# Binder Chemistry on the Surface of a *Prevotella* Phosphoenolpyruvate Carboxykinase

The surface covered here combines greasy patches on several helices with loops rich in polar groups and positive charge. It belongs to phosphoenolpyruvate carboxykinase from *Prevotella*, an enzyme best known for its role in gluconeogenesis; the sequence may be one domain of it. The binder is an 80-residue minibinder. Its structures and the effects of its mutations are all computed by a prediction model, not measured, and real binding may differ.

Target sequence: MTTEYVFCVAEHVFRIGFADSRQDNIHLLPSFIPFIKEGENGGYVFYVKVSEALCLNLPPLTDVHNYPTHNGSLTVETNKKDAYRITSYDDSGNCCAIMQTMNGFKNVECVLQGTRETRAFGLNNSIMMAFTFRTSAAETLLIHASAVIHQDYGYAFIARSGTGKSTHTRLWTEHIADTELLNDDNPVVRIIDNQVFIYGSPWSGKTPCYRNIKVKLGAITQIIRDERNYAEAVSPVRMFCFLQTACSTLRMDNKIYHNTNNIIARLIELIQNHSYALHCRPDKEAAVVCHKTICRNDH

Starting binder sequence: KMTVKEQILEALLNGDPEFFKELRKQRRERKGNFFSILSDDDDDDDDDEFDALERLFRSLNDDDDDDEVRRFRRRLRRFR

This is the structural model for those sequences.
């Protein structure tokens, strides 16, 4: 018997099924609780079934790619069409999860391995991948950013690893009135009817923040460490360079990669001149200077 | 006025050194991102990715509206 749960993230409905198991159940997903959708009728973008064993008979997967990650590694096997096997490993080399699909992540079979901690790690990442890859067909981006809500707009901050995205959003929440954290690490951006929205998600970094909230996107800002604090508008082409590596995608899948790059270009077009670079120190003045420059005034 | 997709394609086609310098810098600085499947710092790998981006943005711009509009835009890109 399978216990199924329905979630809604960025207005995308998906399902997660657990085969009856003491180890593999909803308690692996505490960050998803705010995103539970009541009722079981309606469509869904993807379904992940967590099982004891992989049952899908995949065609030959001749392309194999190994990728180091921040917290471990991934092995991606594919036939370069719709079939994938993705294996997640922790930083000790232990297998945490194996996910398989025959239809481009619409239906995903997932087996978890190891301790409760490695199973939760593997399952969270498997769902995040399925979400990202499937929703790329629906004008949706998962962005490696920290984001705040200020006066009915969301403001996203992107940076190279270790440059202080989270530090900057904390400075906003501490020093800028009417400001709160939206998401720290993986907010979702979506284009609906030529408008750009930013959402919280169940995936967060150093500061846990799992809010099911939608706001209009006000600006995107790249953080650059500097001795001086100043913000400047940047060209669309320069913002593409910033976003191209900040958005999650699957480069080896031509359709997903095409969708992601199309959405990035559309996003930049739709926010017009609200693309910025913030040159800054990690201090209060940086937040004050940034806020003065980037915030929307058209309520 | 050129769309953002057209501006990106122009930068790729013209070999804009500032664009490629910035793109290489960003890719180098974001290695190890869980979902960013980037190649190592191998110049040949970067060139293949940039060729793939060029083909992609040619296709994205060809998916635009009317064939006549697409032909006009192609002429402008060649002579601007």
């Amino acid at each position: 018997m399978t216990t199924e749960y329905v979630f809604c993230v960025a207005e995308h409905v998906f399902r997660i099924g657990f085969a009856d198991s003491r180890q593999d159940n909803i308690h692996l997903l505490p960050s998803f609780i705010p995103f539970i959708k009541e009722g079981e009728n309606g469509g869904y973008v993807f379904y992940v079934k967590v099982s004891e064993a992989l049952c899908l008979n995949l065609p030959p997967l001749t392309d194999v790619h190994n990728y180091p990650t921040h917290n471990g590694s991934l092995t991606v096997e594919t036939n370069k069409k719709d079939a994938y096997r993705i294996t997640s490993y922790d930083d000790s080399g232990n297998c945490c999860a194996i996910m398989q699909t025959m239809n481009g992540f619409k239906n995903v079979e997932c087996v978890l391995q190891g301790t409760r901690e490695t199973r939760a790690f593997g399952l969270n990442n498997s769902i995040m991948m399925a979400f990202t890859f499937r929703t790329s067909a629906a004008e949706t981006l998962l962005i490696h950013a920290s984001a705040v809500i200020h006066q009915d707009y969301g403001y996203a901050f992107i940076a190279r690893s270790g440059t202080g995205k989270s530090t900057h959003t904390r400075l906003w929440t501490e020093h800028i009135a009417d400001t709160e954290l939206l998401n720290d690490d993986n907010p979702v951006v979506r284009i609906i009817d030529n408008q750009v929205f930013i959402y919280g998600s169940p995936w967060s970094g150093k500061t846990p923040c799992y809010r099911n909230i939608k706001v209009k996107l006000g600006a995107i800002t790249q953080i650059i460490r500097d001795e001086r604090n100043y913000a400047e508008a940047v060209s669309p082409v320069r913002m593409f360079c910033f976003l191209q590596t900040a958005c999650s995608t699957l480069r080896m899948d031509n359709k997903i990669y095409h969708n992601t790059n199309n959405i990035i270009a559309r996003l930049i077009e739709l926010i017009q001149n609200h693309s910025y670079a913030l040159h800054c120190r990690p201090d209060k003045e940086a937040a004050v200077v940034c806020h003065k420059t980037i915030c929307r005034n058209d309520h | 006025k050129m769309t953002v997709k057209e501006q990106i394609l122009e930068a790729l086609l013209n070999g804009d050194p500032e664009f490629f310098k910035e793109l290489r810098k960003q890719r180098r600085e974001r290695k190890g991102n869980f979902f960013s499947i980037l190649s190592d710092d191998d110049d040949d790998d970067d060139d293949d990715e940039f060729d793939a981006l060029e083909r992609l943005f040619r296709s994205l711009n060809d998916d635009d509206d009317d064939d006549e509009v697409r032909r006009f835009r192609r002429r402008l890109r060649r002579f601007r």

In the starting model, the binder's first helix rests Val4 on the target's Pro236, Ala265, Ile268 and Glu269. Its second helix sets Phe19 against the target's Val237, Phe240 and Cys241, and the following loop places Phe34 among the target's Leu74, Asn125, Met128 and Met129. The third helix adds Glu49, paired with the target's Arg251, and Leu60, beside His258 and Asn262. Each mutant below is compared with the current lead.

## Arginine 30 to asparagine, glycine 32 to lysine, isoleucine 37 to phenylalanine

In the second helix, Arg30 hydrogen-bonds to the target's Gln222 and the backbone of Phe242, and rests on Thr245 and Ala246. In the loop, Gly32 only comes near the target's Thr69 and His70, while Ile37 touches Tyr67. The mutant is expected to be a stronger binder, and all three swaps are carried forward. Asn30 now bonds to Thr245, and Lys32 covers Pro68. Phe37 reaches Tyr67, Leu74, Phe133, Thr249 and Leu250, so its larger aromatic ring probably helps, though the swaps are not separated.

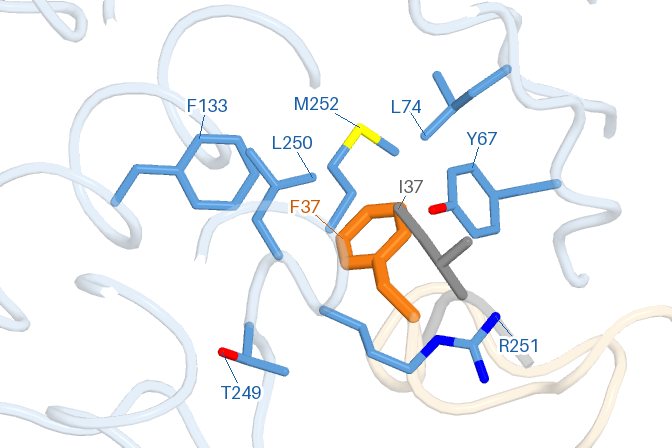
Isoleucine 37 to phenylalanine near the target's Tyr67, Leu74, Phe133, Thr249 and Leu250, with the old side chain gray, the new one orange and the target blue. The close-ups each come from a single predicted structure, whose polar contacts are dashed; the description keeps to bonds found in a majority of the models.

## Glutamine 7 to valine, phenylalanine 19 to serine, phenylalanine 35 to leucine

Gln7 lies at the edge of the target's Pro236 and Val237. Phe19 covers Val237, Phe240 and Cys241, and the loop residue Phe35 touches Ser248. This mutant is predicted to weaken binding greatly, so the current lead stands. Leu35 gains Met128 and Met129, but Ser19 is left only grazing Val237. A small polar serine probably cannot replace the greasy contact of phenylalanine.

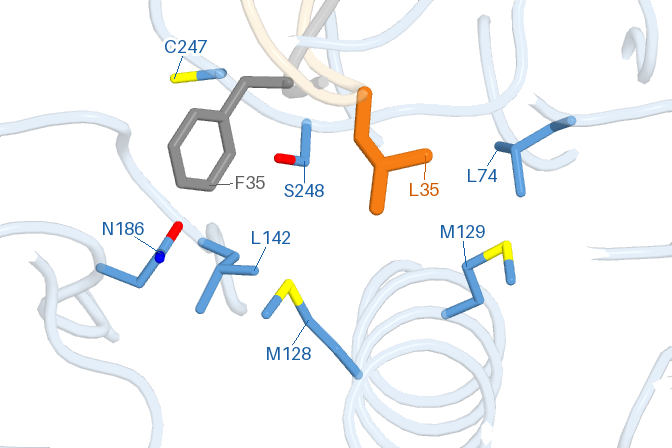
Phenylalanine 35 to leucine near the target's Met128, Met129 and Ser248.

## Phenylalanine 35 to tyrosine, phenylalanine 37 to asparagine, serine 39 to valine

Phe35 touches the target's Ser248, Phe37 fills the patch around Tyr67, Leu74 and Phe133, and Ser39 has no steady partner. The mutant is expected to be a weaker binder, and none of its swaps is kept. Tyr35 gains a hydrogen bond to Asn125, and Val39 meets Arg251. Asn37, however, leaves the greasy patch and only skims nearby loop residues, a likely cost of losing the aromatic ring.

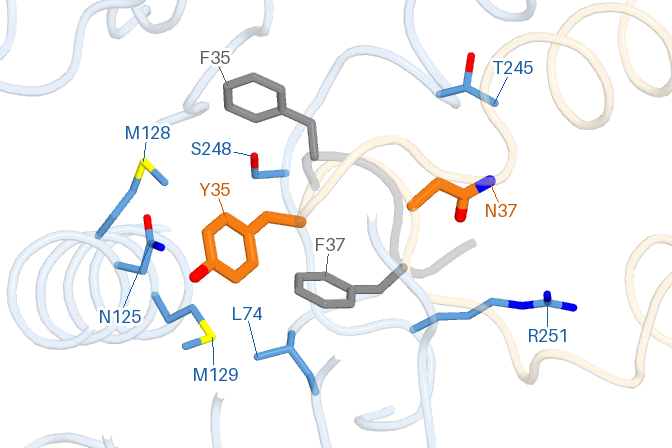
Phenylalanine 35 to tyrosine and phenylalanine 37 to asparagine near the target's Leu74, Asn125, Met128 and Arg251.

## Leucine 23 to valine, phenylalanine 35 to tyrosine, serine 36 to valine

Leu23 in the second helix sits against the target's Cys241, Phe35 against Ser248, and Ser36 just reaches Thr245. Binding is predicted to weaken, and the current lead is unchanged. Tyr35 turns to His144, Val36 makes only glancing contacts, and Val23 has no steady contact at all, perhaps because valine is shorter than leucine. The binder's Glu22 also loses its salt bridge with Arg238.

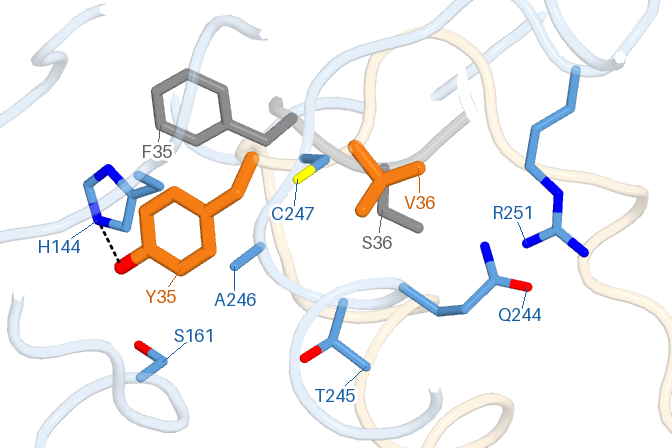
Phenylalanine 35 to tyrosine and serine 36 to valine near the target's His144, Thr245, Cys247 and Arg251.

## Phenylalanine 35 to leucine, serine 36 to glutamine, leucine 38 to isoleucine

Phe35 and Ser36 have the same modest contacts as before, while Leu38 lies on the target's Gln244, Thr245 and Tyr257. This mutant is expected to be a stronger binder and becomes the current lead with all three swaps. Leu35 covers Met128, Met129 and Ser248, and Ile38 moves to Arg251. Gln36 hydrogen-bonds to the backbones of Thr245 and Cys247 and to Arg251. Its longer polar side chain plausibly helps, although the three effects remain joined.

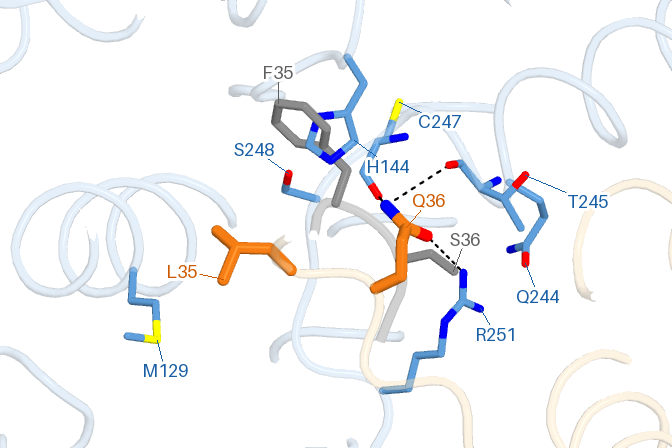
Phenylalanine 35 to leucine and serine 36 to glutamine near the target's Met129, Thr245, Cys247, Ser248 and Arg251.

## Valine 4 to asparagine, glutamine 7 to leucine, asparagine 30 to tyrosine

Val4 rests on the target's Pro236, Ala265 and Ile268, with Gln7 at the patch's edge. Asn30 hydrogen-bonds to Thr245 and the backbone of Ser161. The mutant is predicted to weaken binding greatly, and the lead is retained. The model finds no placement it can trust, so no new contacts can be read. Polar asparagine in Val4's greasy setting is one possible cause.

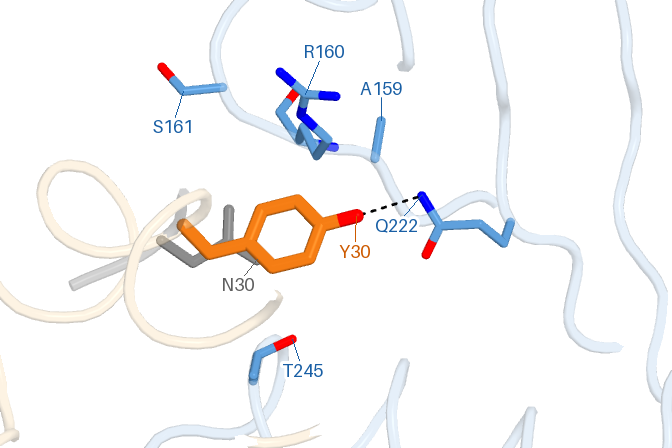
Asparagine 30 to tyrosine near the target's Arg160, Ser161, Gln222 and Thr245.

## Glutamine 26 to histidine, glutamate 29 to aspartate, aspartate 46 to glutamate

Gln26 lies on the target's Phe242 and Glu29 on Arg160, both from the second helix; Asp46, in the third, has no steady partner. The mutant is expected to be a weaker binder, so these swaps are dropped. His26 keeps Phe242, and Asp29 even gains a salt bridge with Arg160. Elsewhere, Phe19 loses Phe240 and Lys5 loses Ala265, but the contacts do not show which swap is responsible.

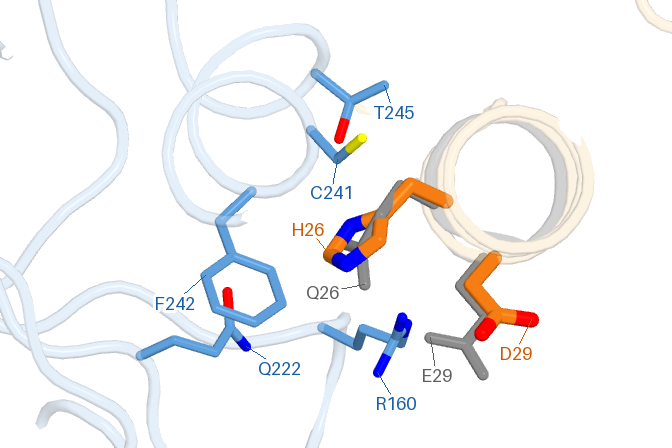
Glutamine 26 to histidine and glutamate 29 to aspartate near the target's Arg160, Cys241 and Phe242.

## Asparagine 33 to arginine, leucine 35 to arginine, phenylalanine 50 to aspartate

Asn33 hydrogen-bonds to the target's His70, Leu35 covers Met128 and Met129, and Phe50 has no steady contact. Predicted binding drops sharply, and the current lead stays. Arg33 now bonds to His144, Arg35 pairs with Asp185, and the whole pose shifts. The new polar contacts apparently do not repay the greasy ones lost from the methionines.

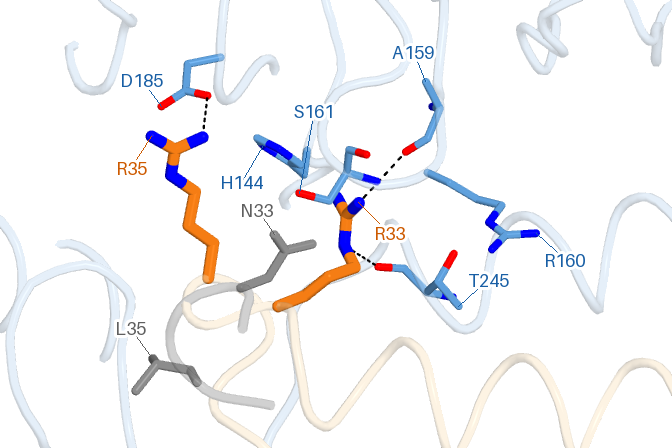
Leucine 35 to arginine and asparagine 33 to arginine near the target's His144, Asp185 and Thr245, with the old binder laid onto the new pose.

## Methionine 2 to lysine, glutamate 29 to aspartate, asparagine 33 to arginine

Met2 makes no steady contact, Glu29 lies on the target's Arg160, and Asn33 bonds to His70. The mutant is expected to be a much weaker binder and is set aside. Lys2 remains idle and Asp29 still meets Arg160. Arg33 moves to His144 and the backbones of Ala159 and Thr245, while Gln36 and Ile38 loosen from Arg251. The bulkier arginine may disturb this loop.

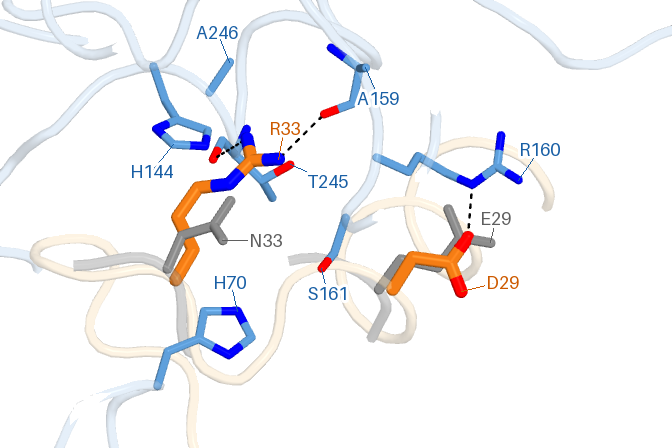
Asparagine 33 to arginine and glutamate 29 to aspartate near the target's His70, His144, Arg160 and Thr245.

## Isoleucine 8 to valine, leucine 23 to glutamine, serine 39 to threonine

Ile8 in the first helix touches the target's Phe240, Leu23 covers Cys241 and Gln244, and Ser39 skims Tyr67. A large loss of binding is predicted, and nothing is carried forward. Val8 keeps Phe240 and Thr39 settles on Tyr67. Gln23 gains a hydrogen bond to Gln244 but gives up Cys241, and the pose shifts. Putting a polar group in leucine's place is the likelier cost, though not an isolated one.

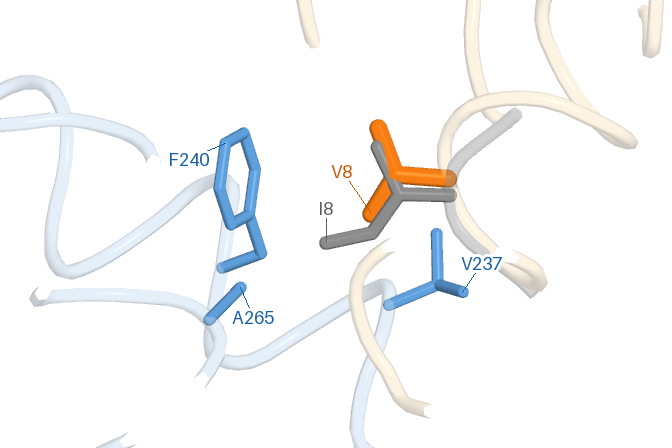
Isoleucine 8 to valine near the target's Val237, Phe240 and Ala265.

## Glutamine 26 to histidine, leucine 35 to arginine, arginine 55 to glutamate

Gln26 lies on the target's Phe242, Leu35 on Met128 and Met129, and Arg55 has no steady partner. This mutant is predicted to weaken binding greatly, leaving the lead in place. His26 touches more of the target, Glu55 forms a salt bridge with Arg251, and Arg35 forms one with Asp185. Despite these gains, Arg35 abandons the methionines, which again seem to suit a greasy side chain better.

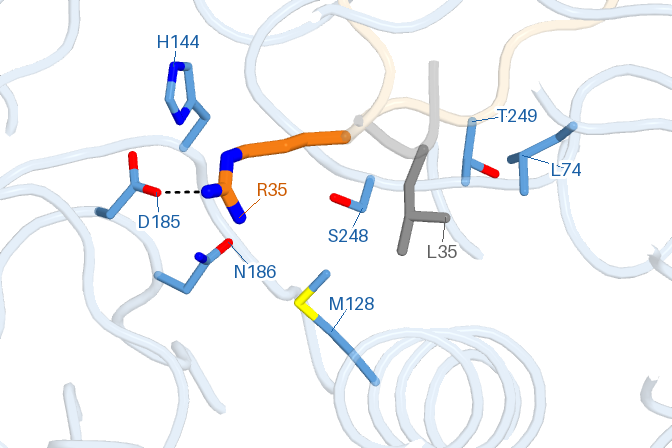
Leucine 35 to arginine near the target's Met128, His144, Asp185 and Ser248.

## Leucine 23 to glutamine, glutamate 29 to aspartate, leucine 35 to arginine

Leu23 covers the target's Cys241 and Gln244, Glu29 meets Arg160, and Leu35 holds the methionine patch. The mutant is expected to be a much weaker binder, and its swaps are discarded. Gln23 bonds to Gln244 and Asp29 to Arg160, but Arg35 has no steady contact in a shifted pose. Two greasy side chains have become polar or charged, a plausible joint cause.

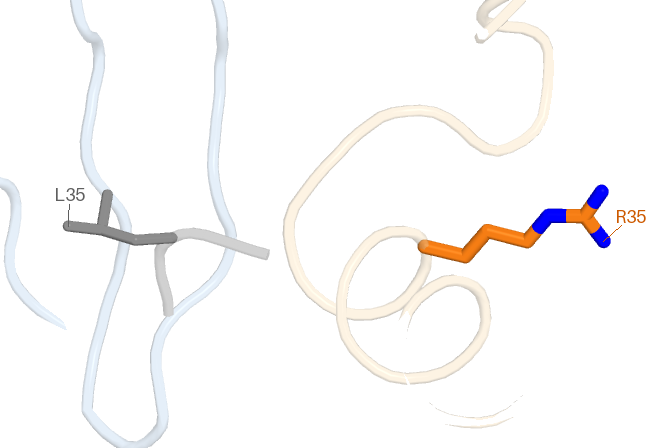
Leucine 35 to arginine with the old binder laid onto the new pose, where no target residue is close enough to be drawn.

## Phenylalanine 19 to leucine, leucine 35 to proline, leucine 53 to arginine

Phe19 covers the target's Val237, Phe240 and Cys241, Leu35 the two methionines, and Leu53, in the third helix, Gln244 and Tyr257. Binding is predicted to weaken greatly, and the lead remains. Leu19 retains only Val237, while Pro35 and Arg53 contact nothing steadily. Greasy contact is lost at all three positions, so no single swap can be blamed.

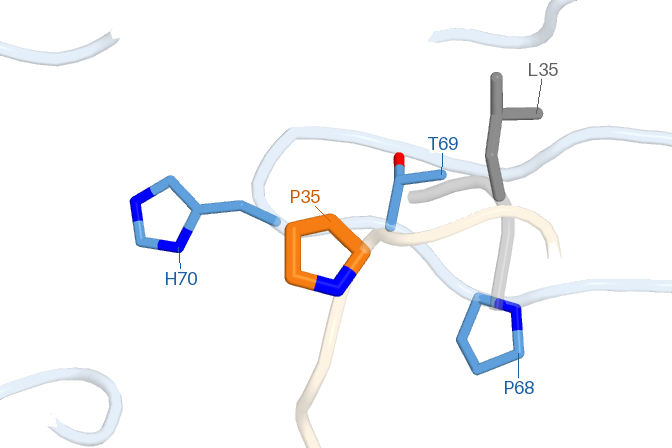
Leucine 35 to proline near the target's Pro68, Thr69 and His70, with the old binder laid onto the new pose.

## Phenylalanine 34 to proline, serine 39 to glutamine, leucine 60 to tryptophan

Phe34 sits among the target's Leu74, Asn125, Met128 and Met129, Ser39 grazes Tyr67, and Leu60 rests on His258 and Asn262. The mutant is expected to be a far weaker binder, and the lead is kept. Trp60 gains Phe240, Asn261 and Ala265, and Gln39 still only grazes the target. Pro34 touches just Thr69, so losing the large aromatic side chain probably outweighs the gains.

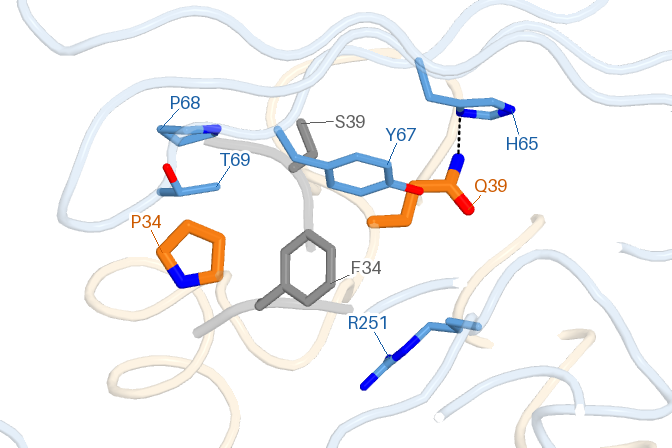
Phenylalanine 34 to proline and serine 39 to glutamine near the target's Tyr67, Pro68, Thr69 and Arg251, with the old binder laid onto the new pose.

## Valine 4 to tryptophan, isoleucine 38 to glutamate, leucine 60 to histidine

Val4 rests on the target's Pro236, Ala265 and Ile268, Ile38 on Arg251, and Leu60 on His258 and Asn262. Predicted binding falls steeply, and the current lead is unaffected. The modelled placement is too uncertain to show new contacts. Tryptophan may simply be too large for valine's place, but the other swaps could contribute.

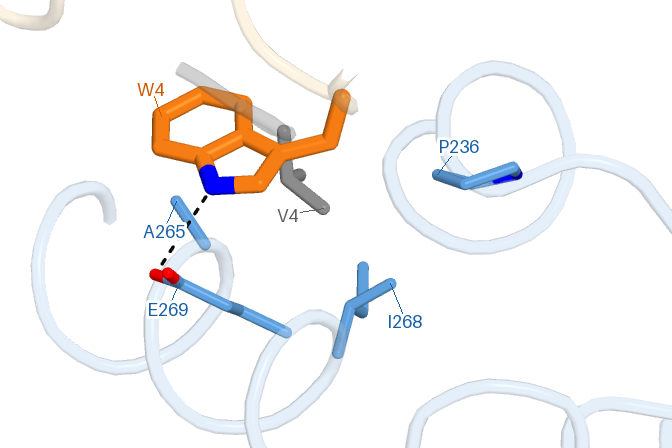
Valine 4 to tryptophan near the target's Pro236, Ala265, Ile268 and Glu269.

## Lysine 5 to tyrosine, phenylalanine 19 to leucine, glutamine 26 to arginine

Lys5 hydrogen-bonds to the target's Asn262, Phe19 covers Val237, Phe240 and Cys241, and Gln26 lies on Phe242. The mutant is predicted to weaken binding greatly and goes no further. Tyr5 stays close to Asn262 without the hydrogen bond, and Leu19 again holds only Val237. Arg26 comes near the target's Arg160, where like charges probably repel.

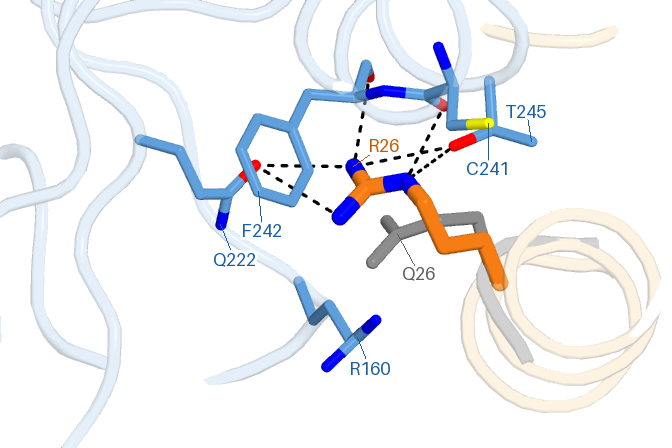
Glutamine 26 to arginine near the target's Arg160, Cys241, Phe242 and Thr245.

## Phenylalanine 19 to arginine, glutamate 29 to glutamine, glutamate 49 to tyrosine

Phe19 covers its greasy patch and Glu29 meets the target's Arg160. Glu49 forms a salt bridge with Arg251 and a hydrogen bond to Tyr257. The mutant is expected to be a much weaker binder, so the lead is unchanged. No dependable pose emerges. A charge in Phe19's greasy site and the loss of Glu49's negative charge beside Arg251 are both plausible causes.

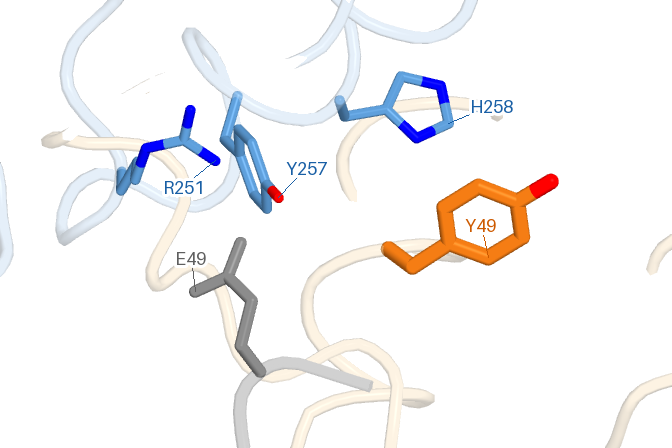
Glutamate 49 to tyrosine near the target's Arg251, Tyr257 and His258, with the mutant laid onto the earlier design's pose.

## The best design

The overall best is the mutant that added Leu35, Gln36 and Ile38 to the earlier Asn30, Lys32 and Phe37. It is predicted to bind far more strongly than the starting design.

Final binder sequence: KMTVKEQILEALLNGDPEFFKELRKQRRENKKNFLQFISDDDDDDDDDEFDALERLFRSLNDDDDDDEVRRFRRRLRRFR

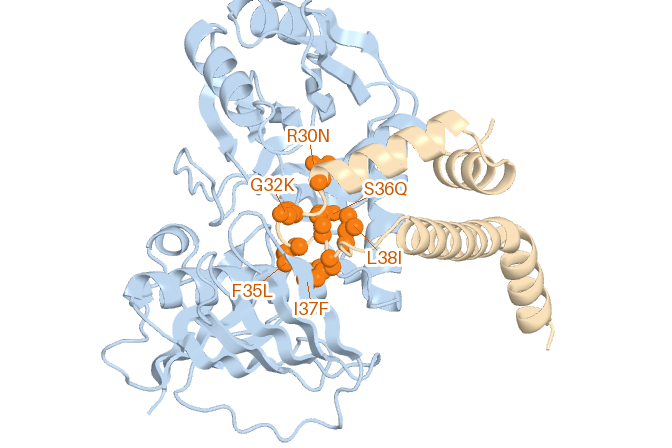
The whole final complex, with the target pale blue, the binder pale orange and the side chains that differ from the start shown as orange spheres.

## What this target wants from a binder

The predictions favor a greasy core flanked by well-placed polar groups. Position 19 appears to want phenylalanine against the target's Val237, Phe240 and Cys241: serine, leucine and arginine all occur in much weaker mutants. Leucine suits position 23 better than valine or glutamine, as far as joined swaps can show. Valine at position 4 also looks worth keeping.

In the loop, the predictions favor phenylalanine at 34 and 37 and leucine at 35, near the target's Leu74, Met128 and Met129. Arginine at 35 accompanies a large loss each time, even when it finds a salt bridge. Beside them, glutamine at 36 can bond to the target's loop, where valine cannot.

Around the target's positive charges, the models favor keeping Glu49 near Arg251 and avoiding arginine at 26, close to Arg160. Aspartate at 29 can pair with Arg160, yet it never appears in a stronger mutant. A new polar contact, then, is a poor trade for lost greasy packing. Because every mutant combines three swaps, these remain preferences to test one at a time.